Interviewer: The target is a four helix bundle protein.

Target sequence: MYHSFENLEVWKKAYRLIIQIYSAFSSTKEYFIRDQILRSSLSIPSNIAEGAERNSKQEFIRFLHIAKGSCGELRTQLMIARDLKLMDNAEEFINQTIEISSMLHGLIKKIEASQNKTSKQ

Starting minibinder sequence: ESELARRIKAFRAAGGEPTREEVLEQARRIVAVRDAGELTDEEPPLIREAFSRYPEVFHATFRLMQ

In silico complex, binder last:
Amino acid sequence: MYHSFENLEVWKKAYRLIIQIYSAFSSTKEYFIRDQILRSSLSIPSNIAEGAERNSKQEFIRFLHIAKGSCGELRTQLMIARDLKLMDNAEEFINQTIEISSMLHGLIKKIEASQNKTSKQ
Amino acid sequence: ESELARRIKAFRAAGGEPTREEVLEQARRIVAVRDAGELTDEEPPLIREAFSRYPEVFHATFRLMQ
């Protein structure tokens, strides 16, 4: 059975980040910033998986850029939560978004390099 | 009670839909207290509630801190 996105380290890391963020919020009624943070965190692995399932290197790169954009949005939301004292442990999660963004960048470059090699042939 | 806490409570109590200018002013006040390093234990619950009640204040704050 084909499981390409589930084997990607960046996908696994993005998935685990969701779980860690969810666990970091206390159970409370309406908590808009939590919902925004969780939505942005879900978008990262969702876009990685969507791109991988499209079976096109160009589409994969496109969705990886969307995932990278979601990662930046999440990082800013976490910085707001840290700076306004709305969340504990936000610095750890900010650091993980930096790592995920770097991994997405590297994956995009790897796919681009494989395209250039094919084009030259 | 901090000045920011009083202003957030007054913002909520005004009722109705806040104007764009009122939203921007509230967002600026939140950022100013962050920049001054003057948050106390009073403000975070009030800020969280204000963001929930008036999502446009969160979006304005997001744009200012970006």

Designer: All structures and effects on binding here are computed, not measured.

Interviewer: What does mutating the binder's Phe51 to Trp do?

Designer: It gives a predicted loss against the starting design, which remains the template, meaning the best design so far. Phe51, in helix 3, rests against the target's Leu84 and Leu86. With Trp, the binder cannot be placed reliably, so it is only a guess that the larger ring crowds these leucines.

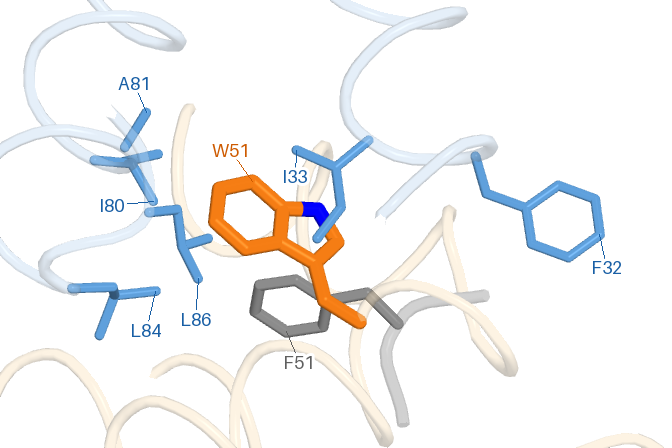
Phe51 to Trp, with the old side chain gray, the new one orange, and target residues, including Leu84 and Leu86, blue. Dashes in these pictures mark polar contacts in a single prediction; some don't hold up in repeat predictions, and the text doesn't count them.

Interviewer: And Arg34 to Tyr, in the binder's helix 2?

Designer: The modelled interaction gets weaker. Arg34 lies against the target's Asp83 and Leu84 and forms a salt bridge with Asp83. Neutral Tyr cannot supply that charge pairing, which may explain the loss, though its own placement is uncertain.

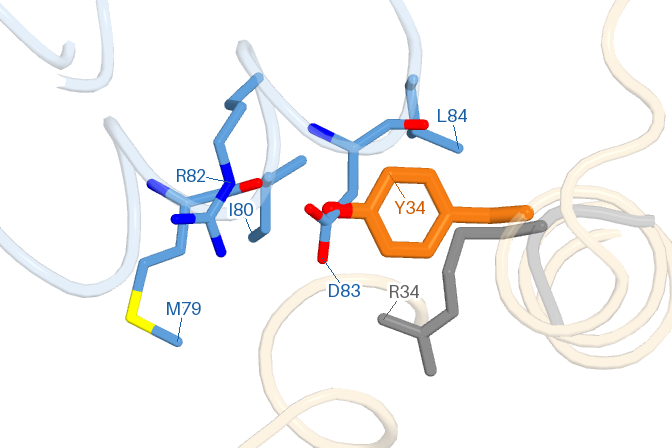
Arg34 to Tyr, overlaid on the template's pose, near target Asp83 and Leu84.

Interviewer: What about Gln66 to His, at the binder's C-terminus?

Designer: Predicted binding is reduced. Gln66 only grazes the target's Thr76, and the His design has no dependable binding arrangement, so the contacts do not explain this result.

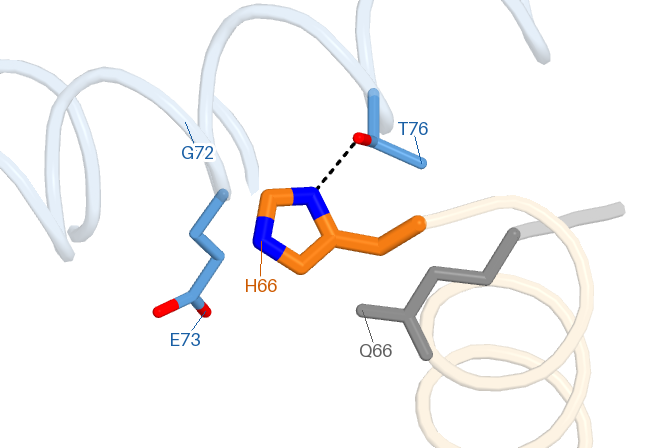
Gln66 to His, near target Gly72, Glu73 and Thr76.

Interviewer: How does Leu39 to Arg fare, in a binder loop?

Designer: This design is expected to be a weaker binder. Leu39 sits against the target's Leu84 and Lys85. Arg might bring an unfavorable positive charge near that lysine, but the modelled complex is too uncertain to tell.

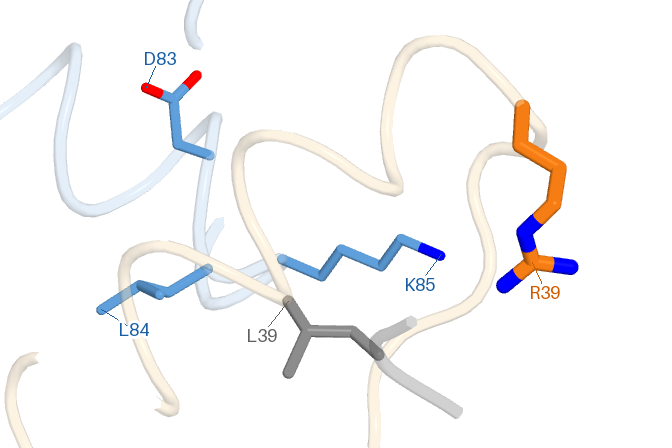
Leu39 to Arg, overlaid on the template's pose, near target Asp83, Leu84 and Lys85.

Interviewer: What happens with Phe62 to Val, in the binder's helix 4?

Designer: It brings a large predicted gain and becomes the template. Phe62 spans the target's Glu73, Thr76, Gln77 and Ile80, whereas Val touches only Thr76, and the whole binder shifts. Its Pro44 now meets the target's Leu84 and its Arg48 reaches Glu30, while its Ile30, Arg34 and Leu39 leave Leu84. Arg34 also approaches the target's like-charged Arg82. Removing the bulky ring plausibly lets the binder settle into a better overall fit.

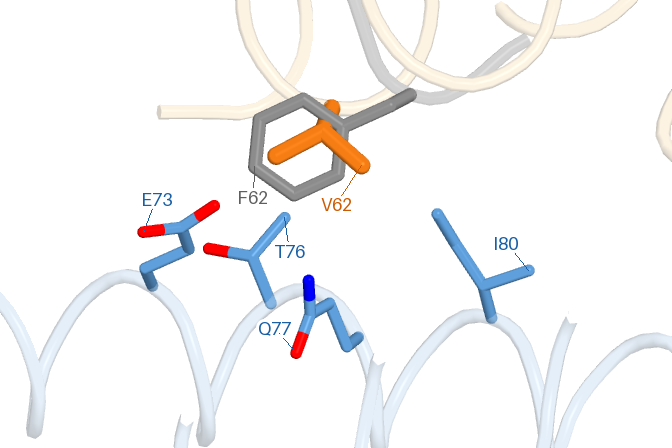
Phe62 to Val, facing target Glu73, Thr76, Gln77 and Ile80.

Interviewer: With Val62 in place, what does Pro44 to Arg do?

Designer: The modelled interaction gets stronger, and Arg44 is carried forward. In helix 3, Pro44 touches only the target's Leu84. Arg keeps that contact, extends along Lys85 and hydrogen bonds to the Asp83 backbone, while the binder's Leu39 gains contact with Asp83. The added reach and hydrogen bond seem to outweigh having a positive charge near Lys85.

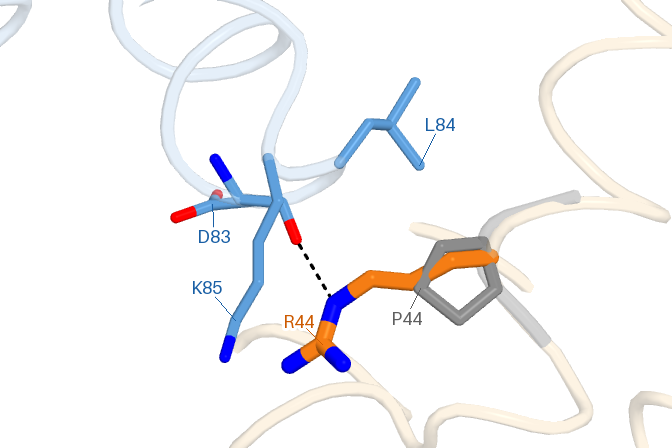
Pro44 to Arg, beside target Asp83, Leu84 and Lys85.

Interviewer: And Phe58 to Tyr, in the binder's helix 4?

Designer: Predicted binding is essentially unchanged, so Phe stays. Phe58 nestles among the target's Phe32, Gln36, Gln77 and Ile80. Tyr keeps all but Gln77, and elsewhere the binder's Arg34 loses its packing against Asp83. Either aromatic ring appears to serve, with no evident benefit from the hydroxyl.

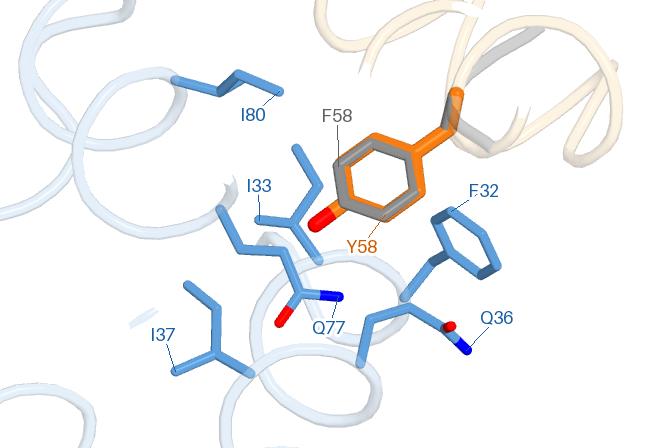
Phe58 to Tyr, among target Phe32, Gln36, Gln77 and Ile80.

Interviewer: What about the binder's Arg44 to Asp?

Designer: That is a large predicted loss. Asp44 still touches the target's Leu84, and both it and the binder's Asp41 form salt bridges with Lys85. However, the hydrogen bond to the Asp83 backbone and the packing along Lys85 disappear. The binder's Arg48 also loses its packing and backbone hydrogen bond with Leu84, and its Leu39 leaves Asp83. The new charge pairs apparently cannot compensate.

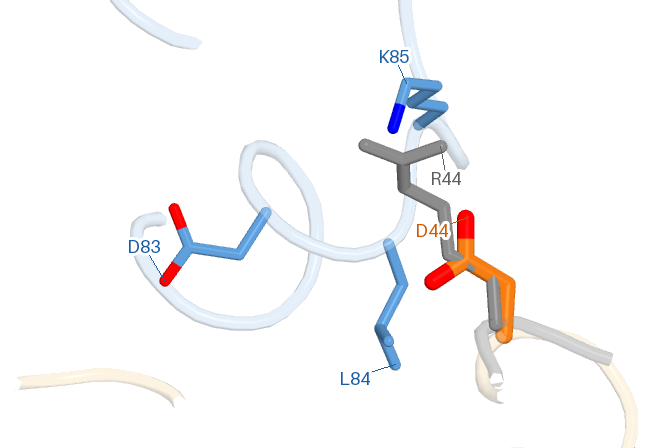
Arg44 to Asp, beside target Asp83, Leu84 and Lys85.

Interviewer: How does Glu43 to Asp fare, in the binder's helix 3?

Designer: Predicted binding is improved, making this the template. Neither residue touches the target consistently. Nearby, the binder's Asp41 gains a salt bridge with the target's Lys85, while its Leu39 draws back from Asp83. The effect is probably indirect, with the shorter side chain perhaps adjusting the preceding loop.

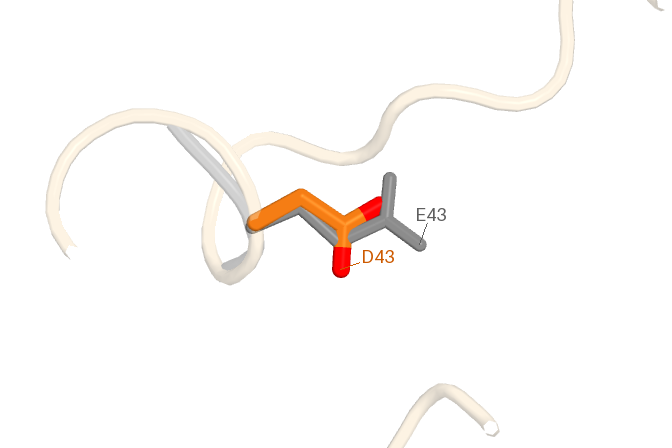
Glu43 to Asp, with no target residue close enough to be drawn.

Interviewer: On that template, what does Phe58 to Ser do?

Designer: The modelled interaction gets much weaker. Ser hydrogen bonds to the target's Gln36 but gives up the ring's packing against Phe32, Gln36, Gln77 and Ile80. A small polar group seems a poor substitute for that buried surface.

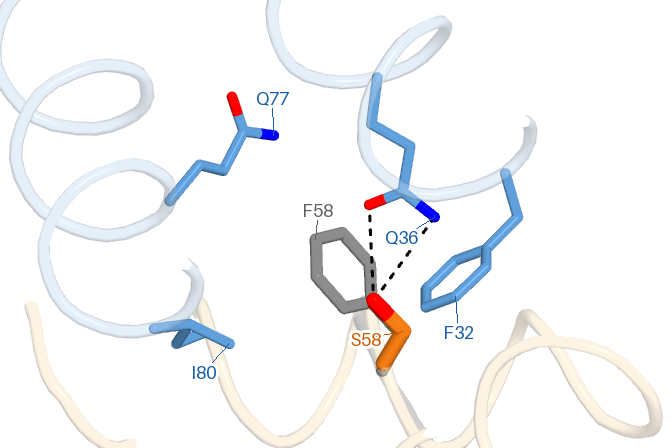
Phe58 to Ser, among target Phe32, Gln36, Gln77 and Ile80.

Interviewer: And the binder's Leu39 to Tyr?

Designer: There is no clear predicted change, and the template keeps Leu. By now Leu39 only brushes the target's Asp83. Tyr lies against Asp83 and Leu84, but the salt bridge from the binder's Asp41 to Lys85 is lost, so the effects may cancel.

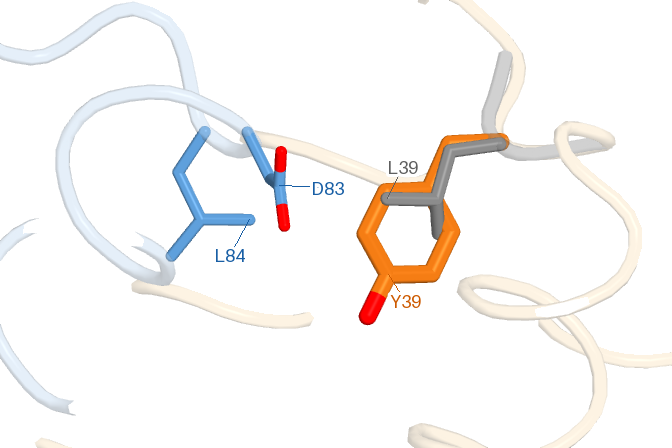
Leu39 to Tyr, near target Asp83 and Leu84.

Interviewer: What comes of Arg48 to Gln, in the binder's helix 3?

Designer: Predicted binding stays about level, so Arg remains. Arg48 contacts the target's Glu30, Leu84 and Leu86 and hydrogen bonds to the Leu84 backbone. Gln retains only Glu30 and Leu86, suggesting that this position's links to Leu84 are dispensable here.

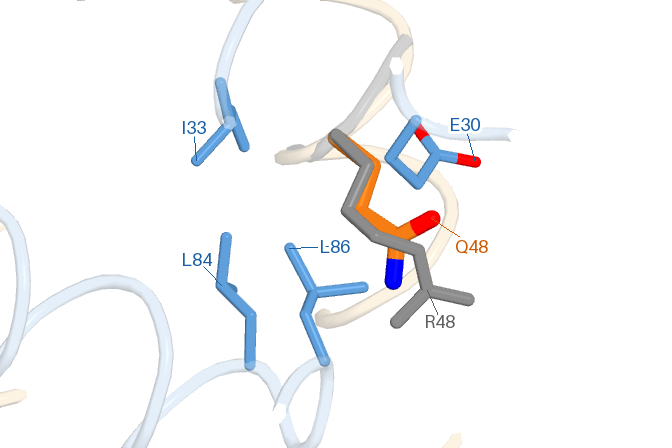
Arg48 to Gln, near target Glu30, Leu84 and Leu86.

Interviewer: What about the binder's Arg44 to Gln?

Designer: This one is expected to be a weaker binder. Gln still lies along the target's Leu84 and Lys85 and removes the like-charge pairing, but it lacks the hydrogen bond to the Asp83 backbone. That points to the bond as part of arginine's advantage.

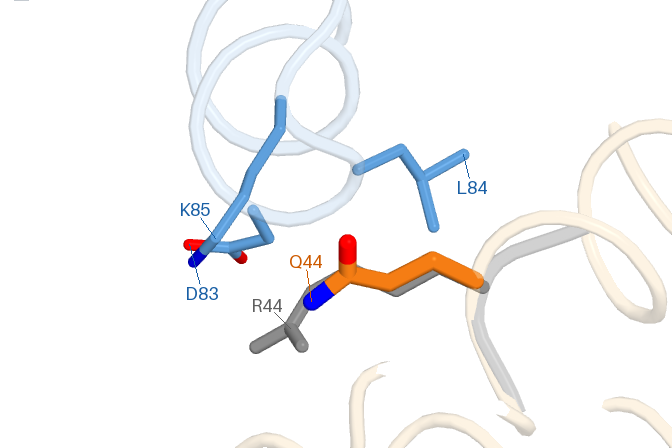
Arg44 to Gln, beside target Asp83, Leu84 and Lys85.

Interviewer: How does the binder respond to Val62 to Leu?

Designer: With a predicted loss. Leu reaches beyond the target's Thr76 to Gln77 and Ile80, while the binder's Phe58 loses contact with Gln77. Both Leu and Phe at position 62 touch more of the target than Val yet fare worse, so extra bulk here may disturb how neighboring residues fit.

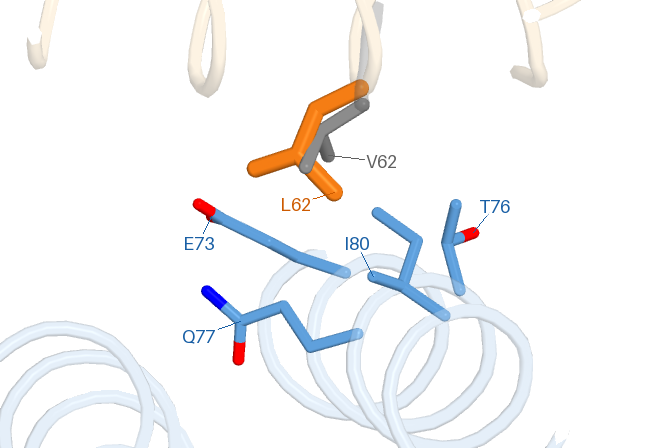
Val62 to Leu, facing target Thr76, Gln77 and Ile80.

Interviewer: And the binder's Arg44 to Glu?

Designer: Predicted binding is reduced. Glu preserves the packing against the target's Leu84 and Lys85 and adds a salt bridge with Lys85. Its carboxylate cannot donate a hydrogen bond to the Asp83 backbone, however, and the complementary charge does not appear to make up for that.

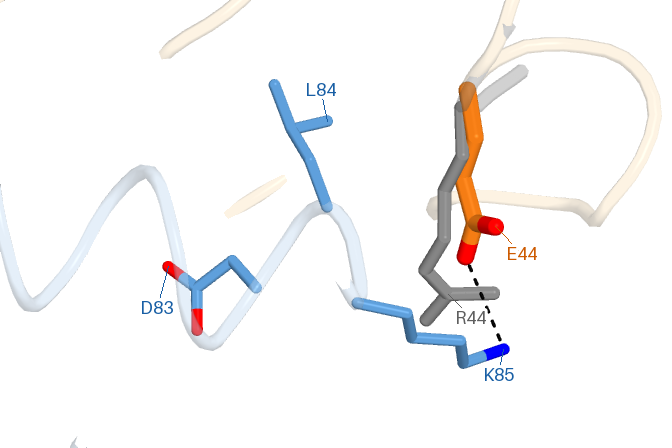
Arg44 to Glu, beside target Asp83, Leu84 and Lys85.

Interviewer: What does Arg34 to Tyr do on the current template?

Designer: The design is expected to be a much weaker binder. Arg34 forms a salt bridge with the target's Asp83, despite the nearby Arg82. Tyr touches Asp83 and hydrogen bonds to it instead, and the binder's Met65 loses contact with Thr76. The loss on both templates suggests that Asp83 is better matched by a positive charge.

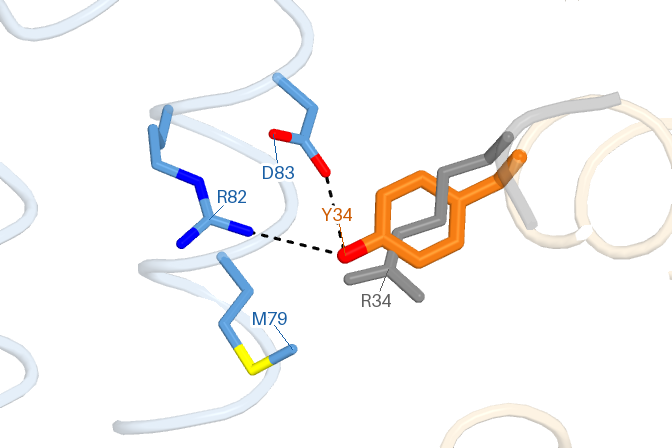
Arg34 to Tyr, near target Met79, Arg82 and Asp83.

Interviewer: And the binder's Phe58 to Asn?

Designer: The modelled interaction gets weaker. Asn keeps the contact with the target's Phe32 but loses those with Gln36, Gln77 and Ile80. Like Ser, it seems too small and polar to cover a surface that Phe and Tyr both span.

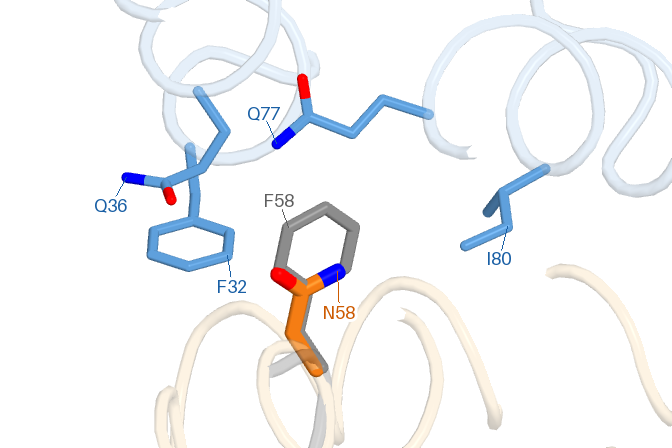
Phe58 to Asn, among target Phe32, Gln36, Gln77 and Ile80.

Interviewer: What about Thr61 to Phe, in the binder's helix 4?

Designer: Predicted binding falls sharply. Thr61 makes only glancing contact with the target's Ile80. Phe presses against it, but the binder's Met65 loses its own contact there. The ring may be displacing a neighbor that already suits this surface.

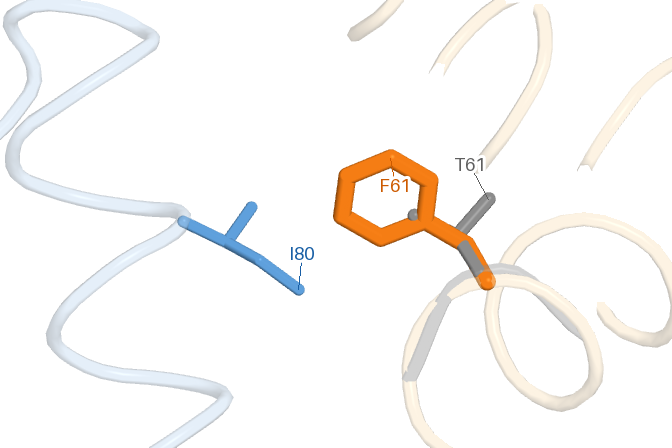
Thr61 to Phe, next to target Ile80.

Interviewer: And Arg44 to Asp, now that the binder carries Asp43?

Designer: Again the predicted loss is large. Asp44 touches the target's Leu84 and forms a salt bridge with Lys85, but gives up the Asp83 backbone bond and the packing along Lys85. The binder's Arg48 also loses its hydrogen bond to the Leu84 backbone. Asp may cost more than Gln or Glu because it is too short to lie along the lysine.

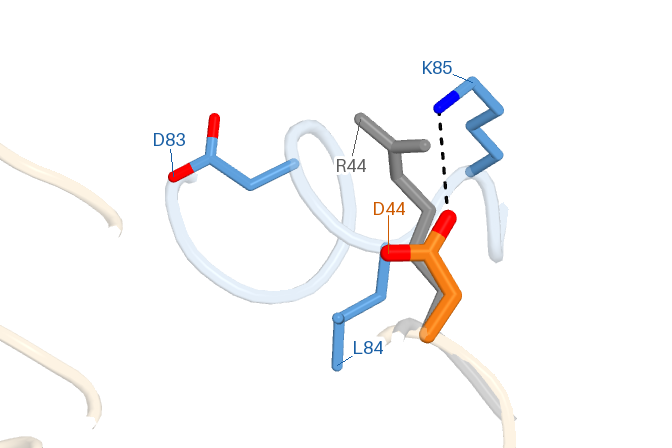
Arg44 to Asp, beside target Asp83, Leu84 and Lys85.

Interviewer: Which design is best overall?

Designer: The one combining Phe62 to Val, Pro44 to Arg and Glu43 to Asp. It is expected to be a much stronger binder than the start, and its interface is predicted with confidence.

Final sequence: ESELARRIKAFRAAGGEPTREEVLEQARRIVAVRDAGELTDEDRPLIREAFSRYPEVFHATVRLMQ

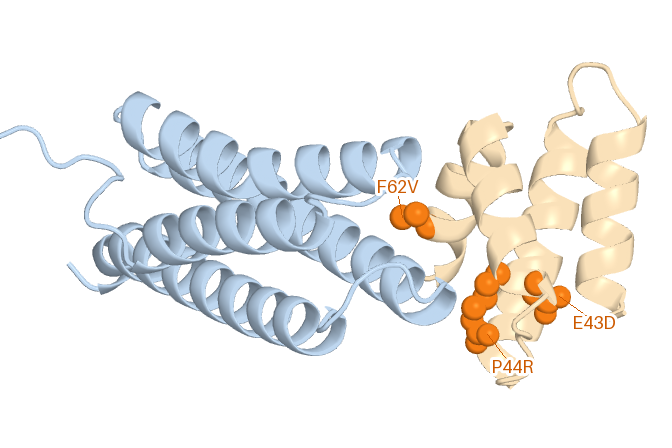
The final complex, with the target pale blue, the binder pale orange, and the mutated side chains Asp43, Arg44 and Val62 as orange spheres.

Interviewer: What does this target want from a binder?

Designer: The predictions favor hydrophobic cover for the target's Phe32, Ile80 and Leu84, supplied by the binder's Ile47, Phe51, Pro55, Phe58 and Met65. Position 58 does best with an aromatic ring, Phe or Tyr, and position 62 with a compact Val against the target's Thr76.

Around that patch, they favor binder Arg34 pairing with the target's Asp83, and binder Arg44 reaching the Asp83 backbone. Asp43 seems to help indirectly, perhaps through the salt bridge from binder Asp41 to target Lys85. Position 48 accepts Arg or Gln, and position 39 Leu or Tyr.

They disfavor extra bulk at binder positions 51, 61 and 62, small polar residues at 58, Tyr at 34, and Gln or acidic residues at 44, especially Asp. Arg39 and His66 are also predicted losses on the starting design, for unclear reasons. Throughout, an added contact or salt bridge has to be weighed against what it displaces.